The target is a thiol-disulfide isomerase/thioredoxin from the Terrabacteria group, possibly a single domain of it: MNTQPSDRHRLPVHGEMPSFTRATGWLNSLPLTAEGLRGKVVLVNFWTYTCINWMRQLPYLRAWAARYTNQGLVVVGVHTPEFGFEADLDNVVRAVRELKVEYPVAIDSDYATWSAFGNHYWPALYFGDADGLIRQRHFGEGKYEVSEQVIQYLLTEGGSTEVKSSGVV

Our starting binder is a nanobody of 118 residues: EVQLVESGGGLVQPGGSLRLSCAASGYDISENPVGWYRQAPGKGREFVAAIAYNDMTFYADSVKGRFTISRDNSKNTVYLQMNSLRAEDTAVYYCAAKSESGRGSEYWGQGTQVTVSS

Co-folded model of the target and the binder:
Amino acid sequence: MNTQPSDRHRLPVHGEMPSFTRATGWLNSLPLTAEGLRGKVVLVNFWTYTCINWMRQLPYLRAWAARYTNQGLVVVGVHTPEFGFEADLDNVVRAVRELKVEYPVAIDSDYATWSAFGNHYWPALYFGDADGLIRQRHFGEGKYEVSEQVIQYLLTEGGSTEVKSSGVV
Amino acid sequence: EVQLVESGGGLVQPGGSLRLSCAASGYDISENPVGWYRQAPGKGREFVAAIAYNDMTFYADSVKGRFTISRDNSKNTVYLQMNSLRAEDTAVYYCAAKSESGRGSEYWGQGTQVTVSS
Repeated sequence: MNTQPSDRHRLPVHGEMPSFTRATGWLNSLPLTAEGLRGKVVLVNFWTYTCINWMRQLPYLRAWAARYTNQGLVVVGVHTPEFGFEADLDNVVRAVRELKVEYPVAIDSDYATWSAFGNHYWPALYFGDADGLIRQRHFGEGKYEVSEQVIQYLLTEGGSTEVKSSGVV
Repeated sequence: EVQLVESGGGLVQPGGSLRLSCAASGYDISENPVGWYRQAPGKGREFVAAIAYNDMTFYADSVKGRFTISRDNSKNTVYLQMNSLRAEDTAVYYCAAKSESGRGSEYWGQGTQVTVSS
């Protein structure tokens, strides 16, 4: 394609991002509040540790957390069980350790956070801007270049001047 | 539809061994987890072990080091090798998979009885 389309597209608003006040526990972090997250780009990941589609997504989540946290990204894993044994907190703690999930994890064994987001999928990504608005949603694995471009866009929109490009698709 | 058939239960002396099988149909164990649970009479269901897509395994503390979960993807079957059995391991053992009809639900097989005589 030899045309030069506009590189500045305003992402739509899909609504306010729900808070995490209904999480029943937290790993790797103190509880995160909506107020504490204002000014940050928030990438919310619904996951369960036995989901192979999420396991394939994990290296990208880890890399994005590592690359963009100092530029204002917060990755929040919301662990919502698909099977009963996944709700056992000891199993979640072991999975977080063994899979080296180092970003904050909210425990959602009662589905309260899942329901507040209206989520229906494992894995799922919700991209919140600095004003707490959902600007993008992605369901399932894949499309990682697009998702990273969304992260970079939202960080730039929020005032970061040090956002690094991962490449152009 | 998902069907799970447990087998391999029986009566065994303390310190003995049993191997349970969970044959699955309508459920691809190579990409979906299978859990083992047990239930003694009058008690709640207790997690025992689970195996996931990359042979990642999980065990209850009460069975760690004594039980080994494994699978044979070519037979779509999950195994629970139970060694050093104790009286407190006496229970009906169930394998579990997700229900086709509900999120967050589990399907249970009919169960297989394990009895460790004291």

We number residues sequentially along each chain, without an antibody numbering scheme. Every structure and binding effect here is predicted by computation, and none is measured.

Let's look at the site. On the target, Tyr49, Thr50 and Cys51 form a loop leading into a helix that carries Ile52, Met55 and Arg56. Nearby lie Glu82, Phe83 and Phe85, and a helical stretch from Asn91 to Leu99.

The binder's CDR1 reaches the target's Arg56, Thr50 and Phe83. CDR2 covers the stretch from Tyr49 to Met55 and touches Asn91 and Phe85, while CDR3 meets Glu82 and Phe83. Each trial makes substitutions in the best binder so far, which we call the parent sequence.

## Trial 1: position 50

We begin with alanine 50 to threonine, and predicted affinity falls sharply. In the parent sequence, this CDR2 alanine rests against the target's Phe85. With threonine, the binder has no reliable placement. The likely reason is that a branched, polar side chain fits poorly where a methyl group meets an aromatic ring. We keep alanine.

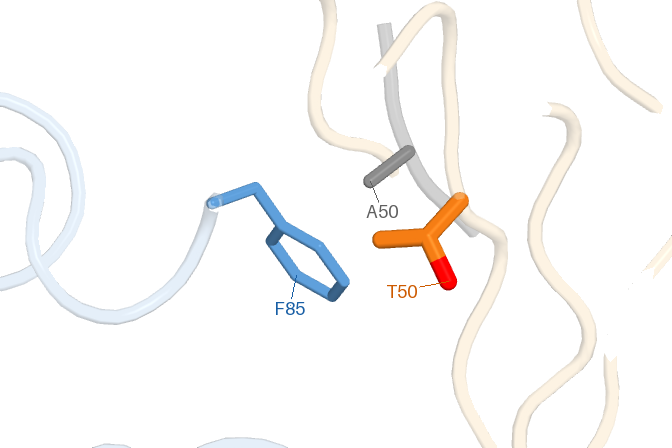
Alanine 50 to threonine beside the target's Phe85, with the old side chain gray, the new one orange and target residues blue. Dashes in these pictures mark polar contacts in a single prediction; the discussion ignores those that don't recur across predictions.

## Trial 2: positions 31, 33, 35 and 53

Now take glutamate 31 to threonine, proline 33 to phenylalanine, glycine 35 to tyrosine and tyrosine 53 to lysine. The set is predicted to be very harmful.

In the parent's CDR1, Glu31 forms a salt bridge with the target's Arg56, Pro33 lies against Thr50 and Phe83, and Gly35 has no stable contact. The binder's Tyr53, in CDR2, covers the target's Thr50, Cys51, Ile52 and Met55. The variant's position is uncertain, and with so much altered we cannot blame any one substitution. We discard the set.

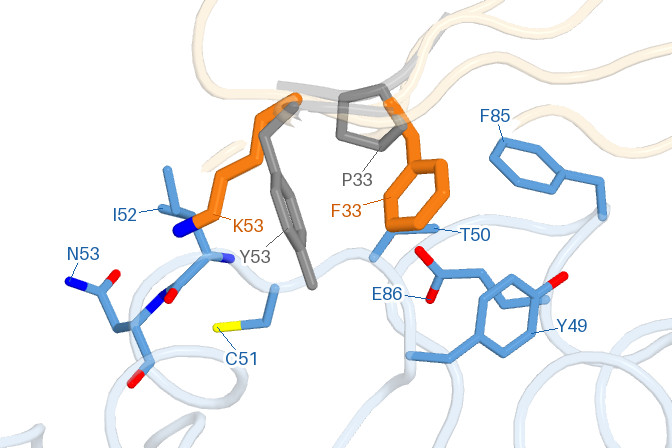
Proline 33 to phenylalanine and tyrosine 53 to lysine, laid onto the parent's pose near the target's Tyr49, Thr50, Ile52 and Phe85.

## Trial 3: positions 53 and 56

Tyrosine 53 to leucine with methionine 56 to isoleucine is predicted to be strongly deleterious. Both CDR2 positions stay hydrophobic, yet no convincing complex emerges. Since the binder's Met56 only grazes the target's Glu98, we might suspect the loss of the Tyr53 ring, but this pair cannot settle that. Neither is kept.

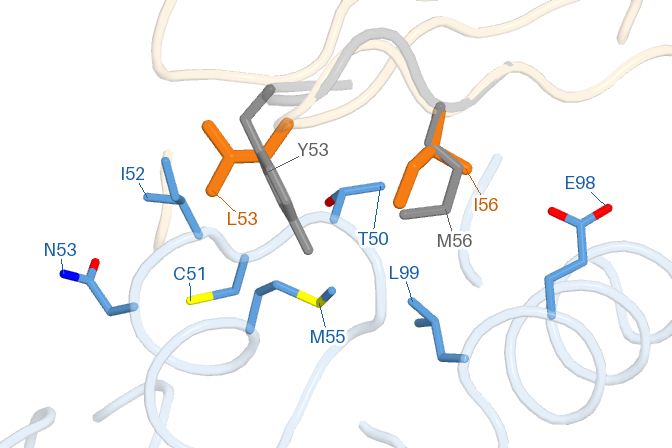
Tyrosine 53 to leucine and methionine 56 to isoleucine, laid onto the parent's pose near the target's Thr50, Ile52, Met55 and Glu98.

## Trial 4: positions 27 and 104

With tyrosine 27 to asparagine and glycine 104 to alanine, predicted affinity falls. The binder's Tyr27, in CDR1, makes no lasting target contact, and Gly104, in CDR3, just brushes the target's Glu82. The variant cannot be placed with confidence, which those contacts do not explain. Perhaps a loop changes shape. The parent sequence stays.

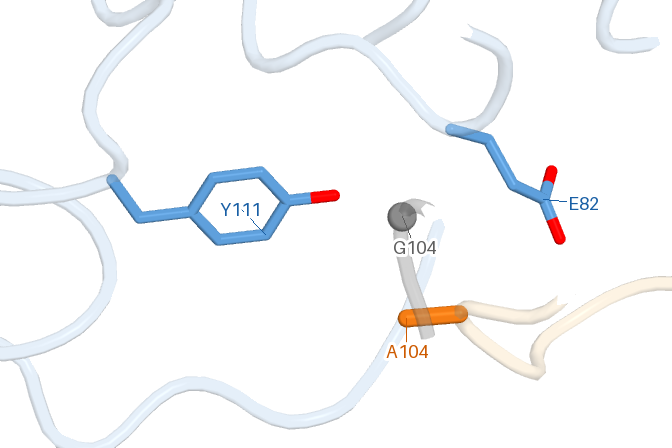
Glycine 104 to alanine, laid onto the parent's pose near the target's Glu82 and Tyr111.

## Trial 5: positions 31 and 53

Next come glutamate 31 to glycine and tyrosine 53 to methionine, together predicted to be very harmful. Glycine has no side chain to pair with the target's Arg56, and methionine puts a flexible chain where a flat ring was. Either could explain why the binder finds no dependable position. We drop both.

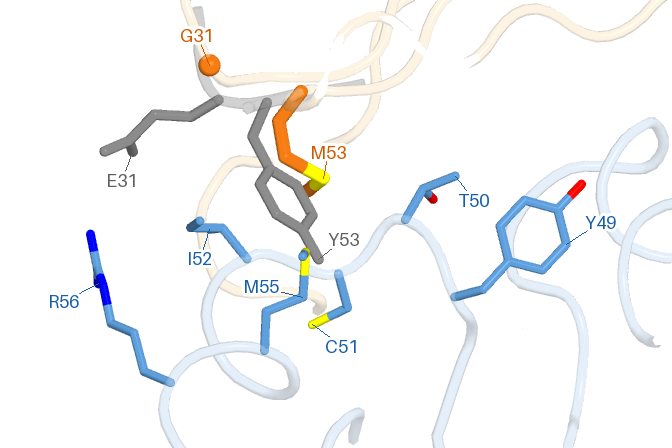
Tyrosine 53 to methionine and glutamate 31 to glycine, with the target's Thr50, Ile52, Met55 and Arg56.

## Trial 6: positions 53 and 103

For tyrosine 53 to lysine plus arginine 103 to serine, predicted affinity falls steeply. The parent's Arg103, in CDR3, only skims the target's Tyr121 and Trp122. Lysine at 53 would bring a positive charge to a largely nonpolar patch near the target's Arg56. That seems the likelier problem, though we have no trustworthy pose to check. Both are rejected.

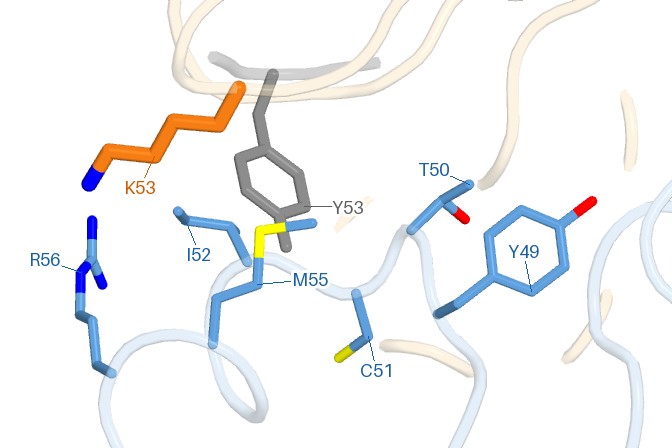
Tyrosine 53 to lysine, with the target's Thr50, Cys51, Ile52, Met55 and Arg56.

## Trial 7: position 53

Here is tyrosine 53 to leucine on its own, and it is predicted to be strongly deleterious. Again the binding geometry is unresolved, so this substitution would suffice to explain trial 3. Hydrophobicity alone seems inadequate: the target's surface from Thr50 to Met55 probably needs the breadth of a ring. Tyrosine stays.

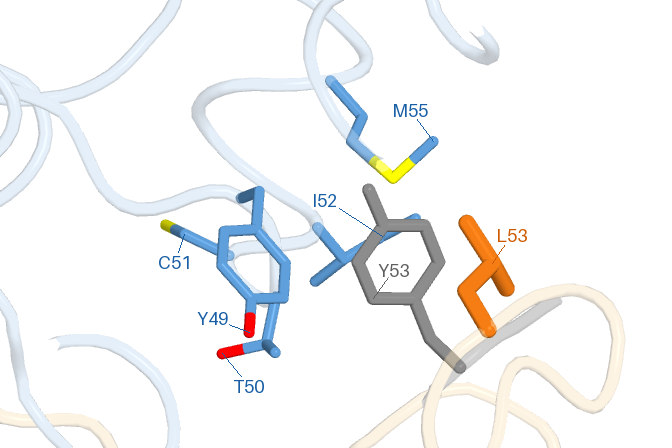
Tyrosine 53 to leucine among the target's Tyr49, Thr50, Cys51, Ile52 and Met55.

## Trial 8: position 31

When we change glutamate 31 to proline, predicted affinity falls a long way. Proline cannot form the salt bridge to the target's Arg56, and the binder no longer docks convincingly. The charge pair probably matters, but proline also constrains the backbone, so CDR1 may be distorted too. We retain glutamate.

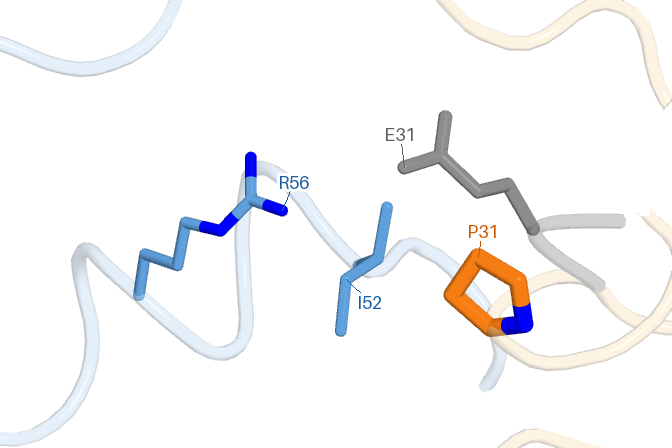
Glutamate 31 to proline, with the target's Ile52 and Arg56.

## Trial 9: positions 53 and 104

Tyrosine 53 to phenylalanine together with glycine 104 to proline is predicted to be roughly neutral. The binder's Phe53 covers the target's Thr50, Cys51, Ile52 and Met55 just as tyrosine does, which supports the idea that the ring is what counts. Its Pro104 sits against the target's Glu82 and Tyr111, with no net gain for the pair. The parent sequence is unchanged.

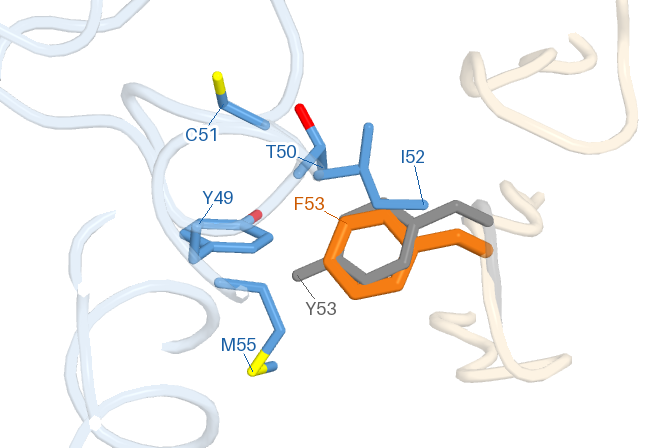
Tyrosine 53 to phenylalanine among the target's Tyr49, Thr50, Cys51, Ile52 and Met55.

## Trial 10: positions 52 and 53

Now combine alanine 52 to isoleucine with tyrosine 53 to phenylalanine. Predicted affinity rises. Both CDR2 residues keep their partners: position 52 meets the target's Thr50, and the ring stays on its patch. The larger isoleucine may fill the space beside Thr50 more snugly, although we have not tried it alone. This pair goes into the new parent sequence.

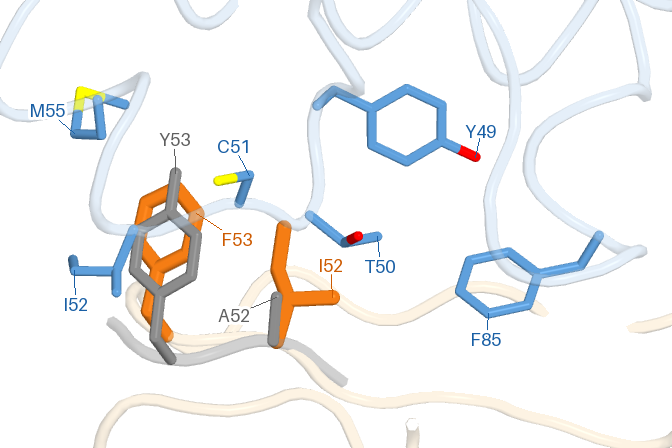
Tyrosine 53 to phenylalanine and alanine 52 to isoleucine, with the target's Tyr49, Thr50, Met55 and Phe85.

## Trial 11: position 106

Glutamate 106 to tryptophan is predicted to be highly beneficial. The glutamate, in CDR3, lies against the target's Phe83, whereas tryptophan reaches both Phe83 and Phe85. Replacing a charge with a broad aromatic surface plausibly suits these nonpolar rings.

The rest of the interface adjusts. The binder's Phe53 gains the target's Leu99, and its Phe58 gains Arg94. Meanwhile its Pro33 leaves the target's Phe83, and its Lys98 loses a hydrogen bond to Thr50. We carry tryptophan forward.

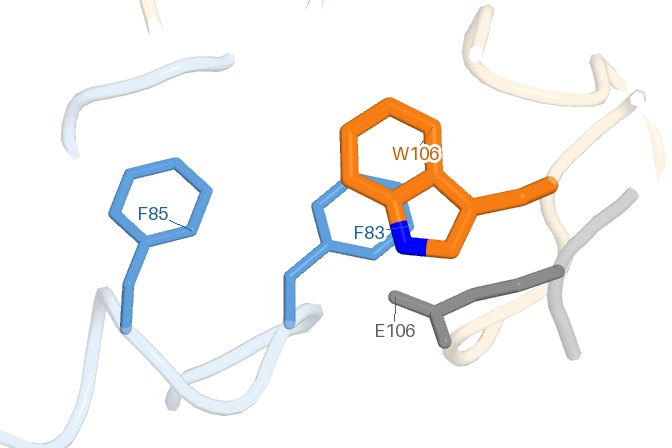
Glutamate 106 to tryptophan beside the target's Phe83 and Phe85.

## Trial 12: positions 53 and 101

With phenylalanine 53 to tyrosine and serine 101 to asparagine, predicted affinity rises. The binder's restored Tyr53 still covers the target's Thr50, Ile52 and Met55. It gives up Leu99 but forms a hydrogen bond to the backbone of Tyr49. Position 101, in CDR3, has no persistent contact either way. The hydrogen bond is an appealing explanation, though an indirect effect of asparagine remains possible. Both are adopted.

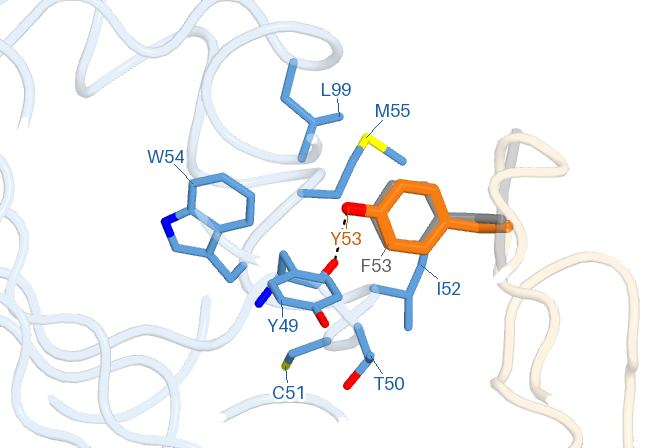
Phenylalanine 53 to tyrosine, with the target's Tyr49, Thr50, Ile52, Met55 and Leu99.

## Trial 13: positions 50 and 56

Alanine 50 to proline with methionine 56 to asparagine is predicted to be very harmful. By now the parent's Met56 lies along the target's Arg94, Ala95 and Glu98, while its Ala50 still meets Phe85. The variant has no credible pose. Short, polar asparagine may lose the packing on the helix, and proline may disturb the binder's strand. We keep neither.

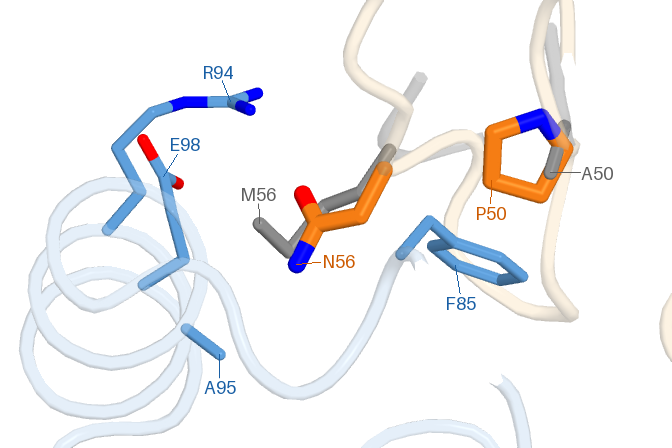
Methionine 56 to asparagine and alanine 50 to proline, laid onto the parent's pose near the target's Phe85, Arg94, Ala95 and Glu98.

## Trial 14: positions 52 and 104

Consider isoleucine 52 to arginine and glycine 104 to glutamine. Predicted affinity falls sharply. The parent's Ile52 nestles against the target's Tyr49 and Thr50, while its Gly104 has only glancing contact with Glu82 and Phe83. The variant's placement is unclear. A long, charged arginine probably fits badly at 52, but glutamine may contribute as well. Both are set aside.

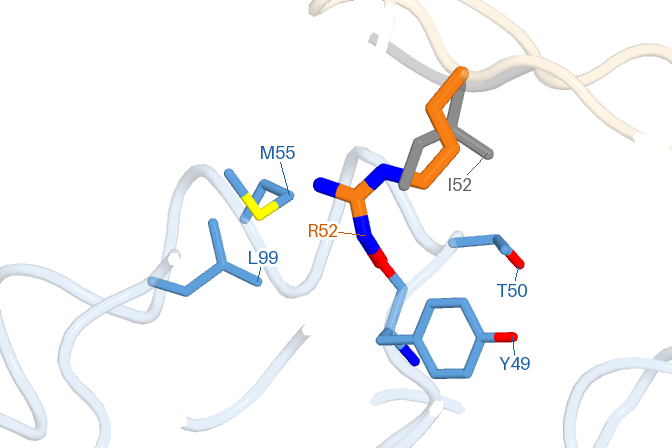
Isoleucine 52 to arginine, with the target's Tyr49, Thr50, Met55 and Leu99.

## Trial 15: positions 55, 58, 99 and 104

This trial makes aspartate 55 to glycine, phenylalanine 58 to methionine, serine 99 to glycine and glycine 104 to asparagine. Together they are predicted to be beneficial.

The binder's Asn104 now forms a backbone-to-backbone hydrogen bond with the target's Glu82. In CDR2, Met58 keeps the phenylalanine's contacts with the target's Tyr49, Phe85 and Asn91, but loses Arg94. Binder positions 55 and 99 make no regular contact before or after. Elsewhere, the binder's Met56 trades the target's Glu98 for Asn91, and its Arg103 leaves Trp122. The new hydrogen bond may help, but the credit belongs to the group, and all four join the parent sequence.

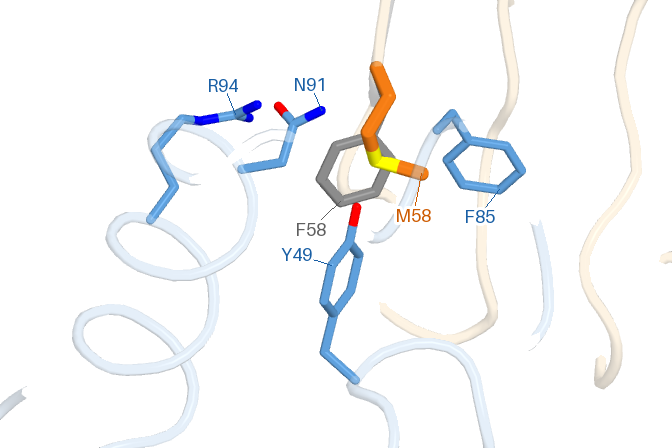
Phenylalanine 58 to methionine, with the target's Tyr49, Phe85, Asn91 and Arg94.

## Trial 16: position 32

Asparagine 32 to aspartate is predicted to be harmless, with no real gain. Either side chain at this CDR1 position only brushes the target's Ile52, so the added charge probably has little to interact with. We stay with asparagine.

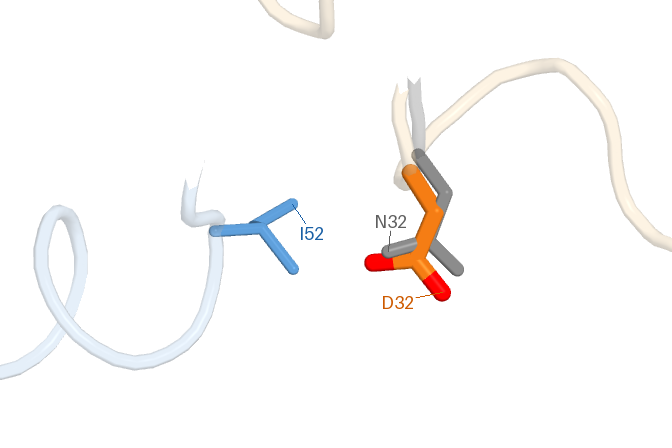
Asparagine 32 to aspartate near the target's Ile52.

## Trial 17: position 104

With asparagine 104 to histidine, predicted affinity falls. The backbone hydrogen bond to the target's Glu82 disappears, and histidine finds no stable partner. The binder's Arg103 also loses the target's Tyr111, and its Glu31 loses Ile52. Histidine has the same backbone groups as asparagine, so we infer that the side chain influences how the loop sits. Asparagine stays.

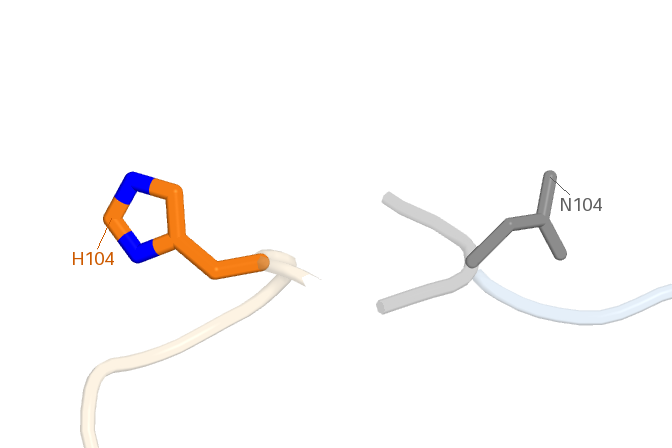
Asparagine 104 to histidine, with the parent binder laid onto the new pose and no target residue close enough to be drawn.

## The resulting design

The best design overall comes from trial 15: EVQLVESGGGLVQPGGSLRLSCAASGYDISENPVGWYRQAPGKGREFVAAIIYNGMTMYADSVKGRFTISRDNSKNTVYLQMNSLRAEDTAVYYCAAKGENGRNSWYWGQGTQVTVSS

Relative to the start, it carries Ile52, Gly55, Met58, Gly99, Asn101, Asn104 and Trp106. Its predicted affinity is far higher, and its interface is modelled with confidence.

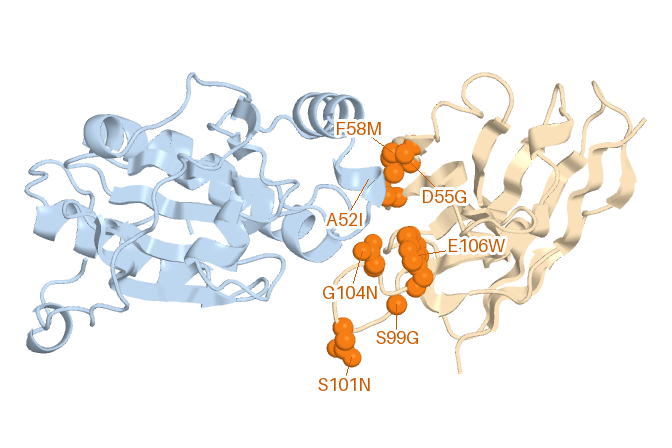
The whole final complex, with the target pale blue, the binder pale orange and the side chains that differ from the start as orange spheres.

## What this target wants

First, the predictions favor aromatic packing at two places. Tryptophan at binder position 106 covers the target's Phe83 and Phe85, and gives the clearest single gain. Binder position 53 needs a ring over the target's Thr50, Ile52 and Met55. Phenylalanine serves, and tyrosine can also bond to the backbone of Tyr49.

Second, they favor nonpolar side chains around those rings. The binder's small Ala50 and framework Phe47 meet the target's Phe85, its Pro33 and Ile52 meet Thr50, and its Met56 and Met58 lie between Tyr49 and the helix bearing Asn91.

Third, the favored design has polar anchors. The binder's Glu31 pairs with the target's Arg56, its Lys98 pairs with Glu82, and its Asn104 holds the backbone of Glu82. One possible weak point remains untested: the binder's Asp61 sits near the target's like-charged Asp88.

Finally, the predictions argue against threonine at binder position 50, leucine at 53, proline at 31 and histidine at 104. Lysine or methionine at 53, arginine at 52, proline at 50 and asparagine at 56 also look unfavorable, though we have seen those only alongside other substitutions.